The binder, an antibody Fv, covers a surface made largely of loops on a DUF3828 domain-containing protein from Pseudomonas. The patch mixes charged and nonpolar side chains and includes the target's C-terminus.

Target sequence: MAGFKRGCLALLVLALFQGPVRDAHAAICPSKDFPTFLAAYMNSIDVQKAFTLEPLQKLTTVDAEPEPKQVRHLLGSRELEFPLIPDAKTIDVRGLTLQITDRDQFSAAVKLQKPDTGYQVIYRFGFDTCWVLNEIQDDSI

Starting binder: VH: QVQLVQSGAEVKKPGASVKVSCKASGYTLIFYILHWVRQAPGQGLEWMGYIFTLRKEDKYNEKFRGKATMTSDTSASTAYMELSSLRSDDTAVYYCARAHKKDNQYAYWGQGTTVTVSS VL: DIVMTQSPSTLSASVGDRVTITCKASQDVKESLAWYQQKPGKAPKLLISDADKLQSGVPSRFSGSGSGTEFTLTISSLQPDDFATYFCQQLRKAPFTFGQGTKLEIK

Structure prediction before any mutation:
């Protein structure tokens, strides 16, 4: 028989121990317009830190027999290596192309590719009150 | 261990064709870009093109369009370069080369196949 | 096509010497440049990627530098194994052209 616990005291304890609202350095959404948000995200490590889901899902492709396979990683705050996405100068120097794809009201993806190579990385964002990076899919092979 | 082993030397007459093979081991051929490079006697290296079977992409140096045809046979783990309507200036060593993952630099090379075209 | 011009075409040097080989591109290739070593009868061997990134297993006496249109390969102290022909290759824009080569000979 599953026991029912009365939550009256627990609810009162939780209400009494609610801390103050988080302080004034909480991040302000750069924009609800995805291209504008993306520009801010790519140009600021602080924006990347504030608007990246933790843990972050990262998919990578590794060599394996008989064929390359996809491996899933869940990255906590200590495992994130910034920048997560290169800035515009780095994109130009490395010869990368950037395309916003799969955009709708609540989701968007950014595809980075290097022409004539196997390099391809997809950054997936979701929208609630602001855009948040929730997945990196590194398809590079 | 990644290895590319090419077919043996060929001697052909003008007008014939030749098919050079490049057998891959230690990795799955179609998942990586394979380049072809030639080197005429006493001369430098010349990029001919690449094939990327997984993504159905290829690119030819325009100089070799119509001369060279790159294909692959997944079941044999072998790539091919066919040269048609051979002329004496097609005499060269032909290399296959695999790029590093994520980039275009050629970390793995076949040993080369010498094709000699003479009357 | 992007033309890659190496200098010198031939370089004579002794074991222990410091040598520098240059490669000039006719257009801006950013950092998309590789260096290869080739010995007679052998396939080229990759030394340097992305202008300055030393490949695994390549001795640290090899280094690369440059960006844009001018690049250098430096061997800080020549060893007997280093006498070979060296090629640069741009990887910015197809066709991916090579320099004409620099033959490094023992003096």

Binder residues are marked heavy or light and numbered sequentially along each chain. Structures and effects on binding all come from computation, and none is measured.

## Heavy 102

Problem: Heavy Lys102, in CDR-H3, lies near the target's C-terminus. What does changing it to Tyr do?

Solution: The replacement is predicted to be tolerated, and the start remains the running best. A salt bridge to target Asp138 disappears, but tyrosine still rests against target Tyr119 and Ser140, suggesting that the charge is dispensable.

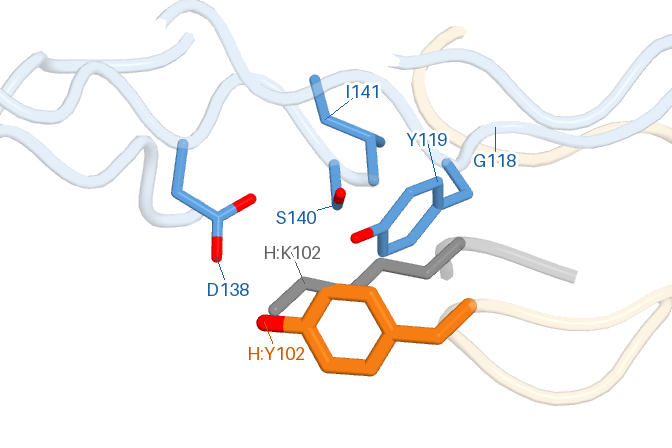
Heavy Lys102 to Tyr, with the old side chain gray, the new one orange, and target residues including Tyr119, Asp138 and Ser140 blue. In every panel, a dashed line is a polar contact in that particular model; only those that persist from model to model count as bonds in the text.

## Heavy 101 and light 94

Problem: How does heavy Lys101 to Leu, in CDR-H3, fare alongside light Ala94 to His, in CDR-L3?

Solution: Computed binding holds about level, and neither replacement is kept. Leucine touches target Ile141 but lacks lysine's hydrogen bond to the target Thr61 backbone. Histidine gains a hydrogen bond to target Asp116, while heavy Lys59 loses its salt bridge there. Gains and losses may cancel.

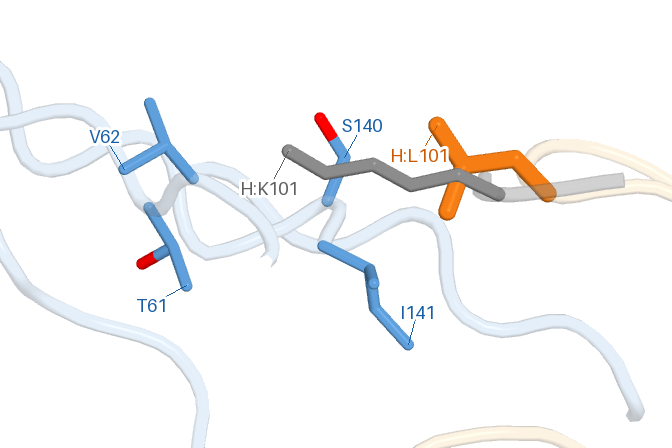
Heavy Lys101 to Leu beside target Thr61, Val62, Ser140 and Ile141.

## Light 96

Problem: Light Phe96, in CDR-L3, leans on target Asp116. What follows from changing it to Tyr?

Solution: The modelled interaction gets stronger, making this candidate the running best. The ring keeps its contact, and the added hydroxyl, a good donor for a carboxylate, hydrogen-bonds to Asp116. That probably explains the gain, although heavy Lys101 also acquires a salt bridge to target Asp63 and heavy Asn104 loses its bond to the Asp116 backbone.

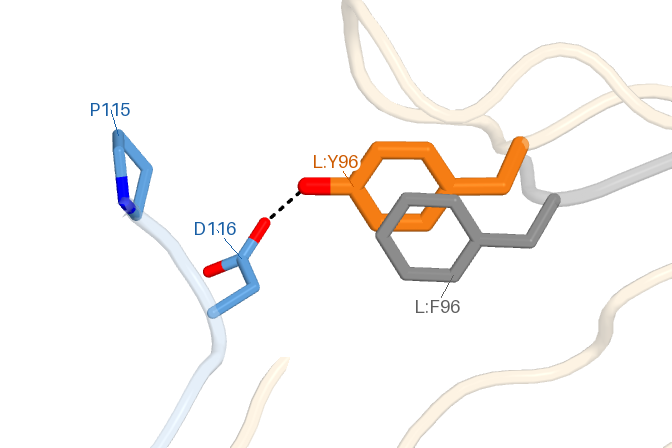
Light Phe96 to Tyr beside target Pro115 and Asp116.

## Heavy 102 revisited

Problem: What happens with heavy Lys102 to Val?

Solution: Computed binding goes down, so lysine stays. Valine touches target Tyr119 but gives up the salt bridge to target Asp138, contact with Ser140 and a backbone hydrogen bond with Ile141. Heavy Lys101 also loses its salt bridge. Since tyrosine is tolerated here, valine's short, branched shape is a likelier cause than the missing charge.

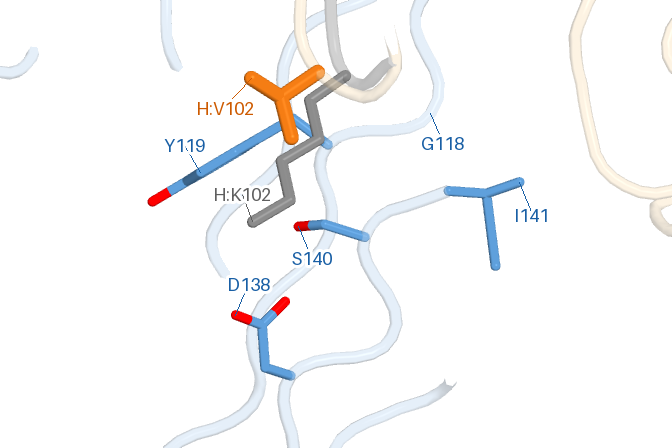
Heavy Lys102 to Val near target Tyr119, Asp138, Ser140 and Ile141.

## Heavy 103 and 105

Problem: What comes of pairing heavy Asp103 to Thr with heavy Gln105 to Trp, both in CDR-H3?

Solution: The candidate underperforms in silico and is dropped. Heavy 103 only grazes target Thr117, and heavy 105 makes no lasting contact, before or after. However, heavy Tyr32 and Lys101 lose their bonds to target Asp63. The loop may be disturbed indirectly, but neither replacement can be singled out.

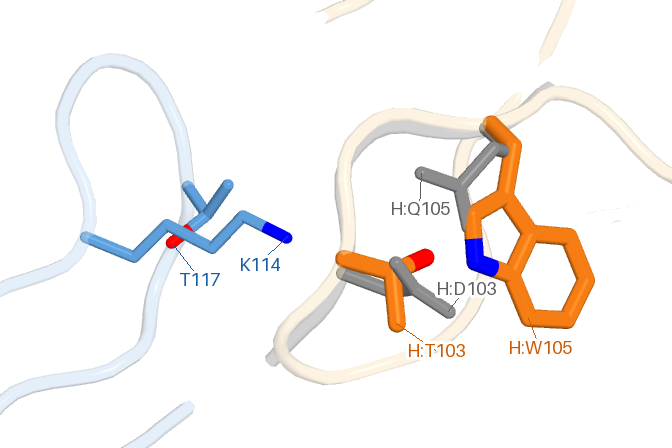
Heavy Asp103 to Thr and Gln105 to Trp, with target Lys114 and Thr117.

## Light 52

Problem: Does light Asp52 to Thr, in CDR-L2, make a difference?

Solution: It is predicted to be harmless, without benefit, and is not carried forward. Neither side chain steadily engages the target, which plausibly explains why removing the charge matters little.

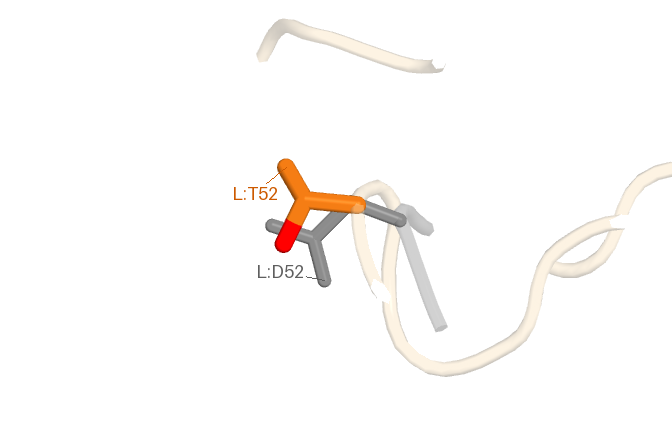
Light Asp52 to Thr, with no target residue close enough to draw.

## Heavy 30 and 101

Problem: How does heavy Ile30 to Arg, in CDR-H1, perform with heavy Lys101 to Phe?

Solution: The pair is predicted to be advantageous, and both enter the running best. Arginine hydrogen-bonds to the target Pro66 backbone, whereas isoleucine has no stable partner. Phenylalanine trades the salt bridge with target Asp63 for broader packing against target Gly118, Ser140 and Ile141, plus a backbone hydrogen bond with Gly118. This candidate alone cannot divide the credit.

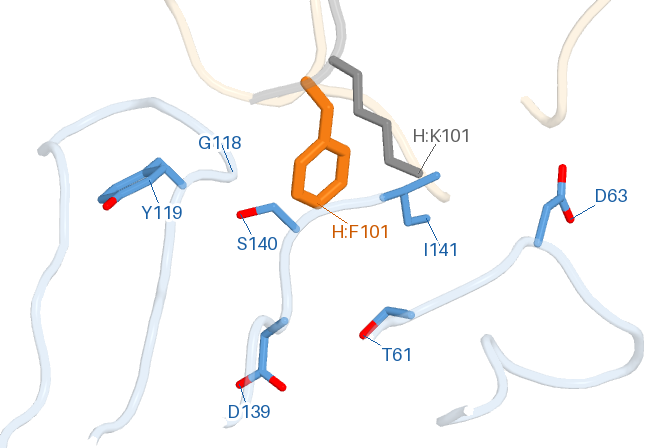
Heavy Lys101 to Phe among target Asp63, Gly118, Ser140 and Ile141.

## Heavy 32

Problem: What is the effect of heavy Tyr32 to His, in CDR-H1?

Solution: The modelled interaction is essentially unchanged, and tyrosine stays. Histidine settles against target Ile141, which tyrosine only brushes, but the closer contact brings no evident benefit.

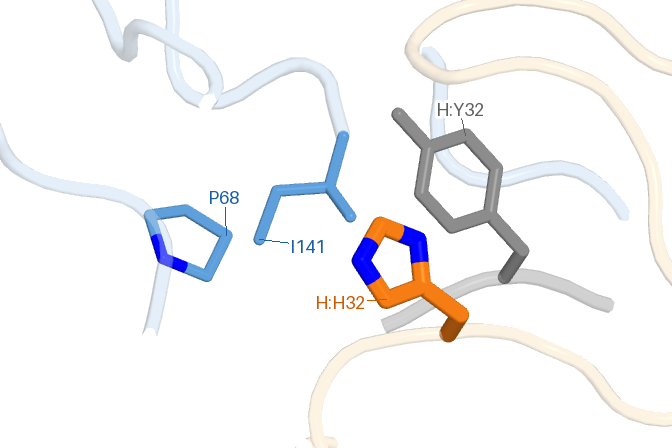
Heavy Tyr32 to His beside target Pro68 and Ile141.

## Heavy 50

Problem: Heavy Tyr50, in CDR-H2, hydrogen-bonds to target Asp116. What if it becomes Arg?

Solution: The replacement is predicted to be severely damaging and is rejected. Arginine forms a salt bridge with Asp116, but the binder shifts, and heavy Arg30, Phe31 and Leu54 lose contacts with target Pro66, Asp63 and Pro68, respectively. New contacts elsewhere apparently fail to compensate. Tyrosine's shape seems to matter more here than a complementary charge.

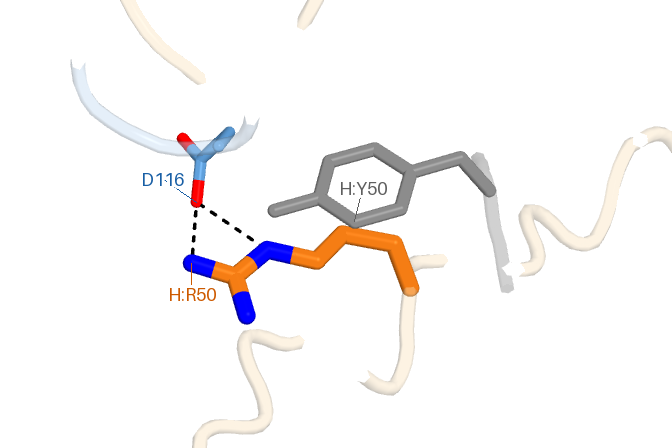
Heavy Tyr50 to Arg beside target Asp116.

## Heavy 101

Problem: Heavy Phe101 to Leu exchanges one hydrophobic side chain for another. What results?

Solution: The modelled interaction gets weaker, so phenylalanine is retained. Leucine still reaches target Ile141 but loses Gly118 and Ser140, including the backbone bond to Gly118. Heavy Lys102 regains its salt bridge to target Asp138, yet the ring's wider coverage appears to be worth more.

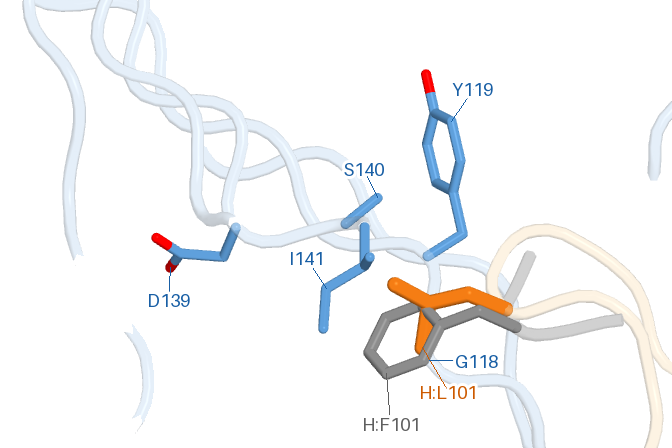
Heavy Phe101 to Leu near target Gly118, Ser140 and Ile141.

## Heavy 31

Problem: How does heavy Phe31 to Ile, in CDR-H1, compare?

Solution: It performs about equally in silico, leaving the running best unchanged. Isoleucine keeps contact with target Pro68 and Ile141 and touches Glu67 instead of Asp63, while heavy Arg30 loses its bond to target Pro66. A nonaromatic hydrophobic side chain seems sufficient here.

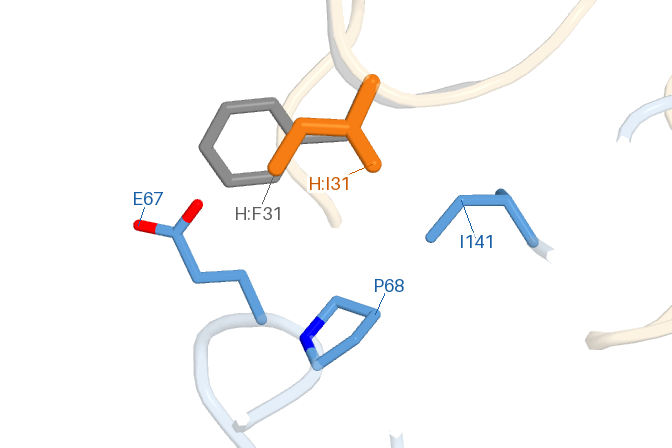
Heavy Phe31 to Ile near target Glu67, Pro68 and Ile141, with the old binder laid onto the new pose.

## Light 32

Problem: Light Ser32, in CDR-L1, skims target Val93. What does changing it to Glu do?

Solution: Computed binding goes up, and this candidate becomes the running best. The longer, acidic side chain forms a salt bridge with target Lys114, the likely source of the gain. Other contacts rearrange too: heavy Thr28 takes over the bond to target Pro66 from heavy Arg30, and heavy Tyr32 engages target Asp63 and Pro68.

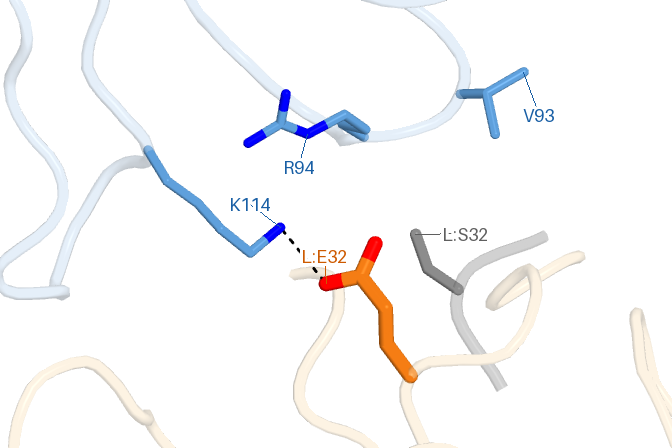
Light Ser32 to Glu beside target Val93, Arg94 and Lys114.

## Heavy 101 revisited

Problem: What happens with heavy Phe101 to Thr?

Solution: The candidate underperforms by a wide margin in silico and is discarded. In the running best, the ring lies across target Thr61, Val62, Asp63, Pro68 and Ile141, whereas threonine scarcely reaches Ile141. A small polar side chain probably leaves this surface uncovered, consistent with the milder loss for the larger leucine.

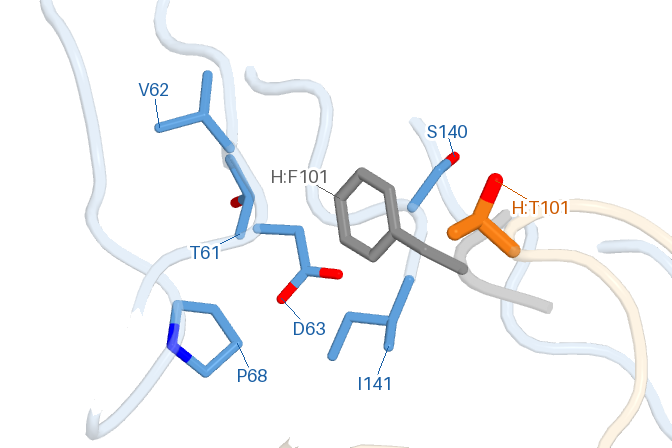
Heavy Phe101 to Thr among target Thr61, Val62, Asp63, Pro68 and Ile141.

## Heavy 101 and 102

Problem: What results from combining heavy Phe101 to Lys with heavy Lys102 to Tyr?

Solution: The combination is predicted to be harmful, and neither replacement is kept. The new lysine bonds to the target Thr61 backbone and touches Ile141 but lacks the ring's wider packing. Tyrosine keeps target Ser140 while losing Thr61 and Ile141. The earlier single replacements point to the missing phenylalanine as the likelier cause, though this pair cannot prove it.

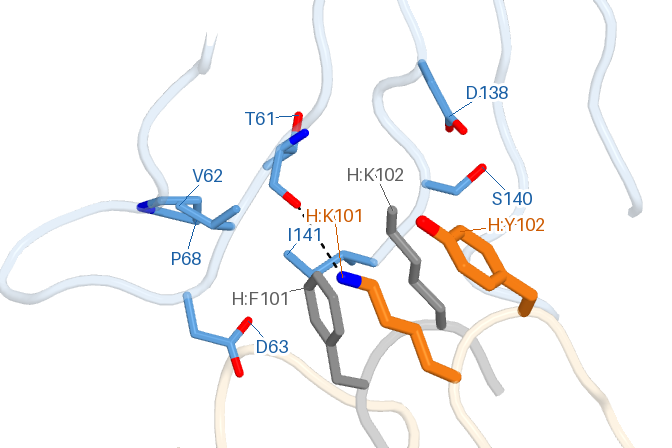
Heavy Phe101 to Lys and Lys102 to Tyr near target Thr61, Asp63, Ser140 and Ile141.

## What the target wants

The best design overall carries heavy Ile30 to Arg, heavy Lys101 to Phe, light Ser32 to Glu and light Phe96 to Tyr. It far outperforms the start in silico, and its interface is predicted with confidence.

Final binder: VH: QVQLVQSGAEVKKPGASVKVSCKASGYTLRFYILHWVRQAPGQGLEWMGYIFTLRKEDKYNEKFRGKATMTSDTSASTAYMELSSLRSDDTAVYYCARAHFKDNQYAYWGQGTTVTVSS VL: DIVMTQSPSTLSASVGDRVTITCKASQDVKEELAWYQQKPGKAPKLLISDADKLQSGVPSRFSGSGSGTEFTLTISSLQPDDFATYFCQQLRKAPYTFGQGTKLEIK

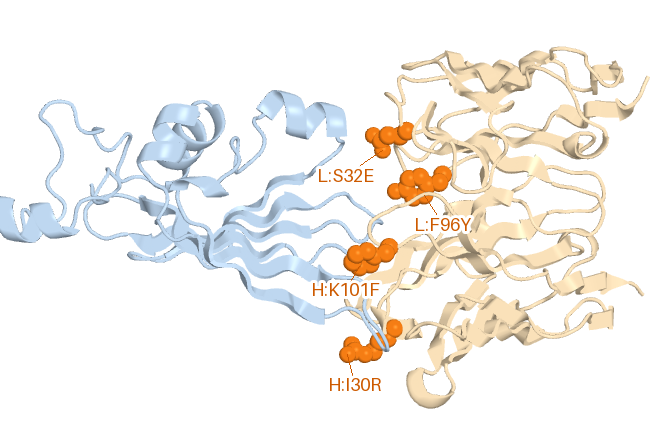
The whole final complex, with the target pale blue, the binder pale orange, and side chains that differ from the start as orange spheres.

The predictions favor a large aromatic side chain at heavy 101, spanning target Thr61 to Asp63, Pro68 and Ile141. Around target Asp116 they favor hydrogen-bonding tyrosines at heavy 50 and light 96, alongside the salt bridge from heavy Lys59. They also favor glutamate at light 32, facing target Lys114.

There is more freedom elsewhere: heavy 31 accepts Ile, heavy 32 His, heavy 102 Tyr and light 52 Thr. The separate value of heavy Arg30 is unresolved. The predictions argue most strongly against Arg at heavy 50 and Thr at heavy 101, and also against Leu at heavy 101, Val at heavy 102, and the pairing of heavy Thr103 with Trp105.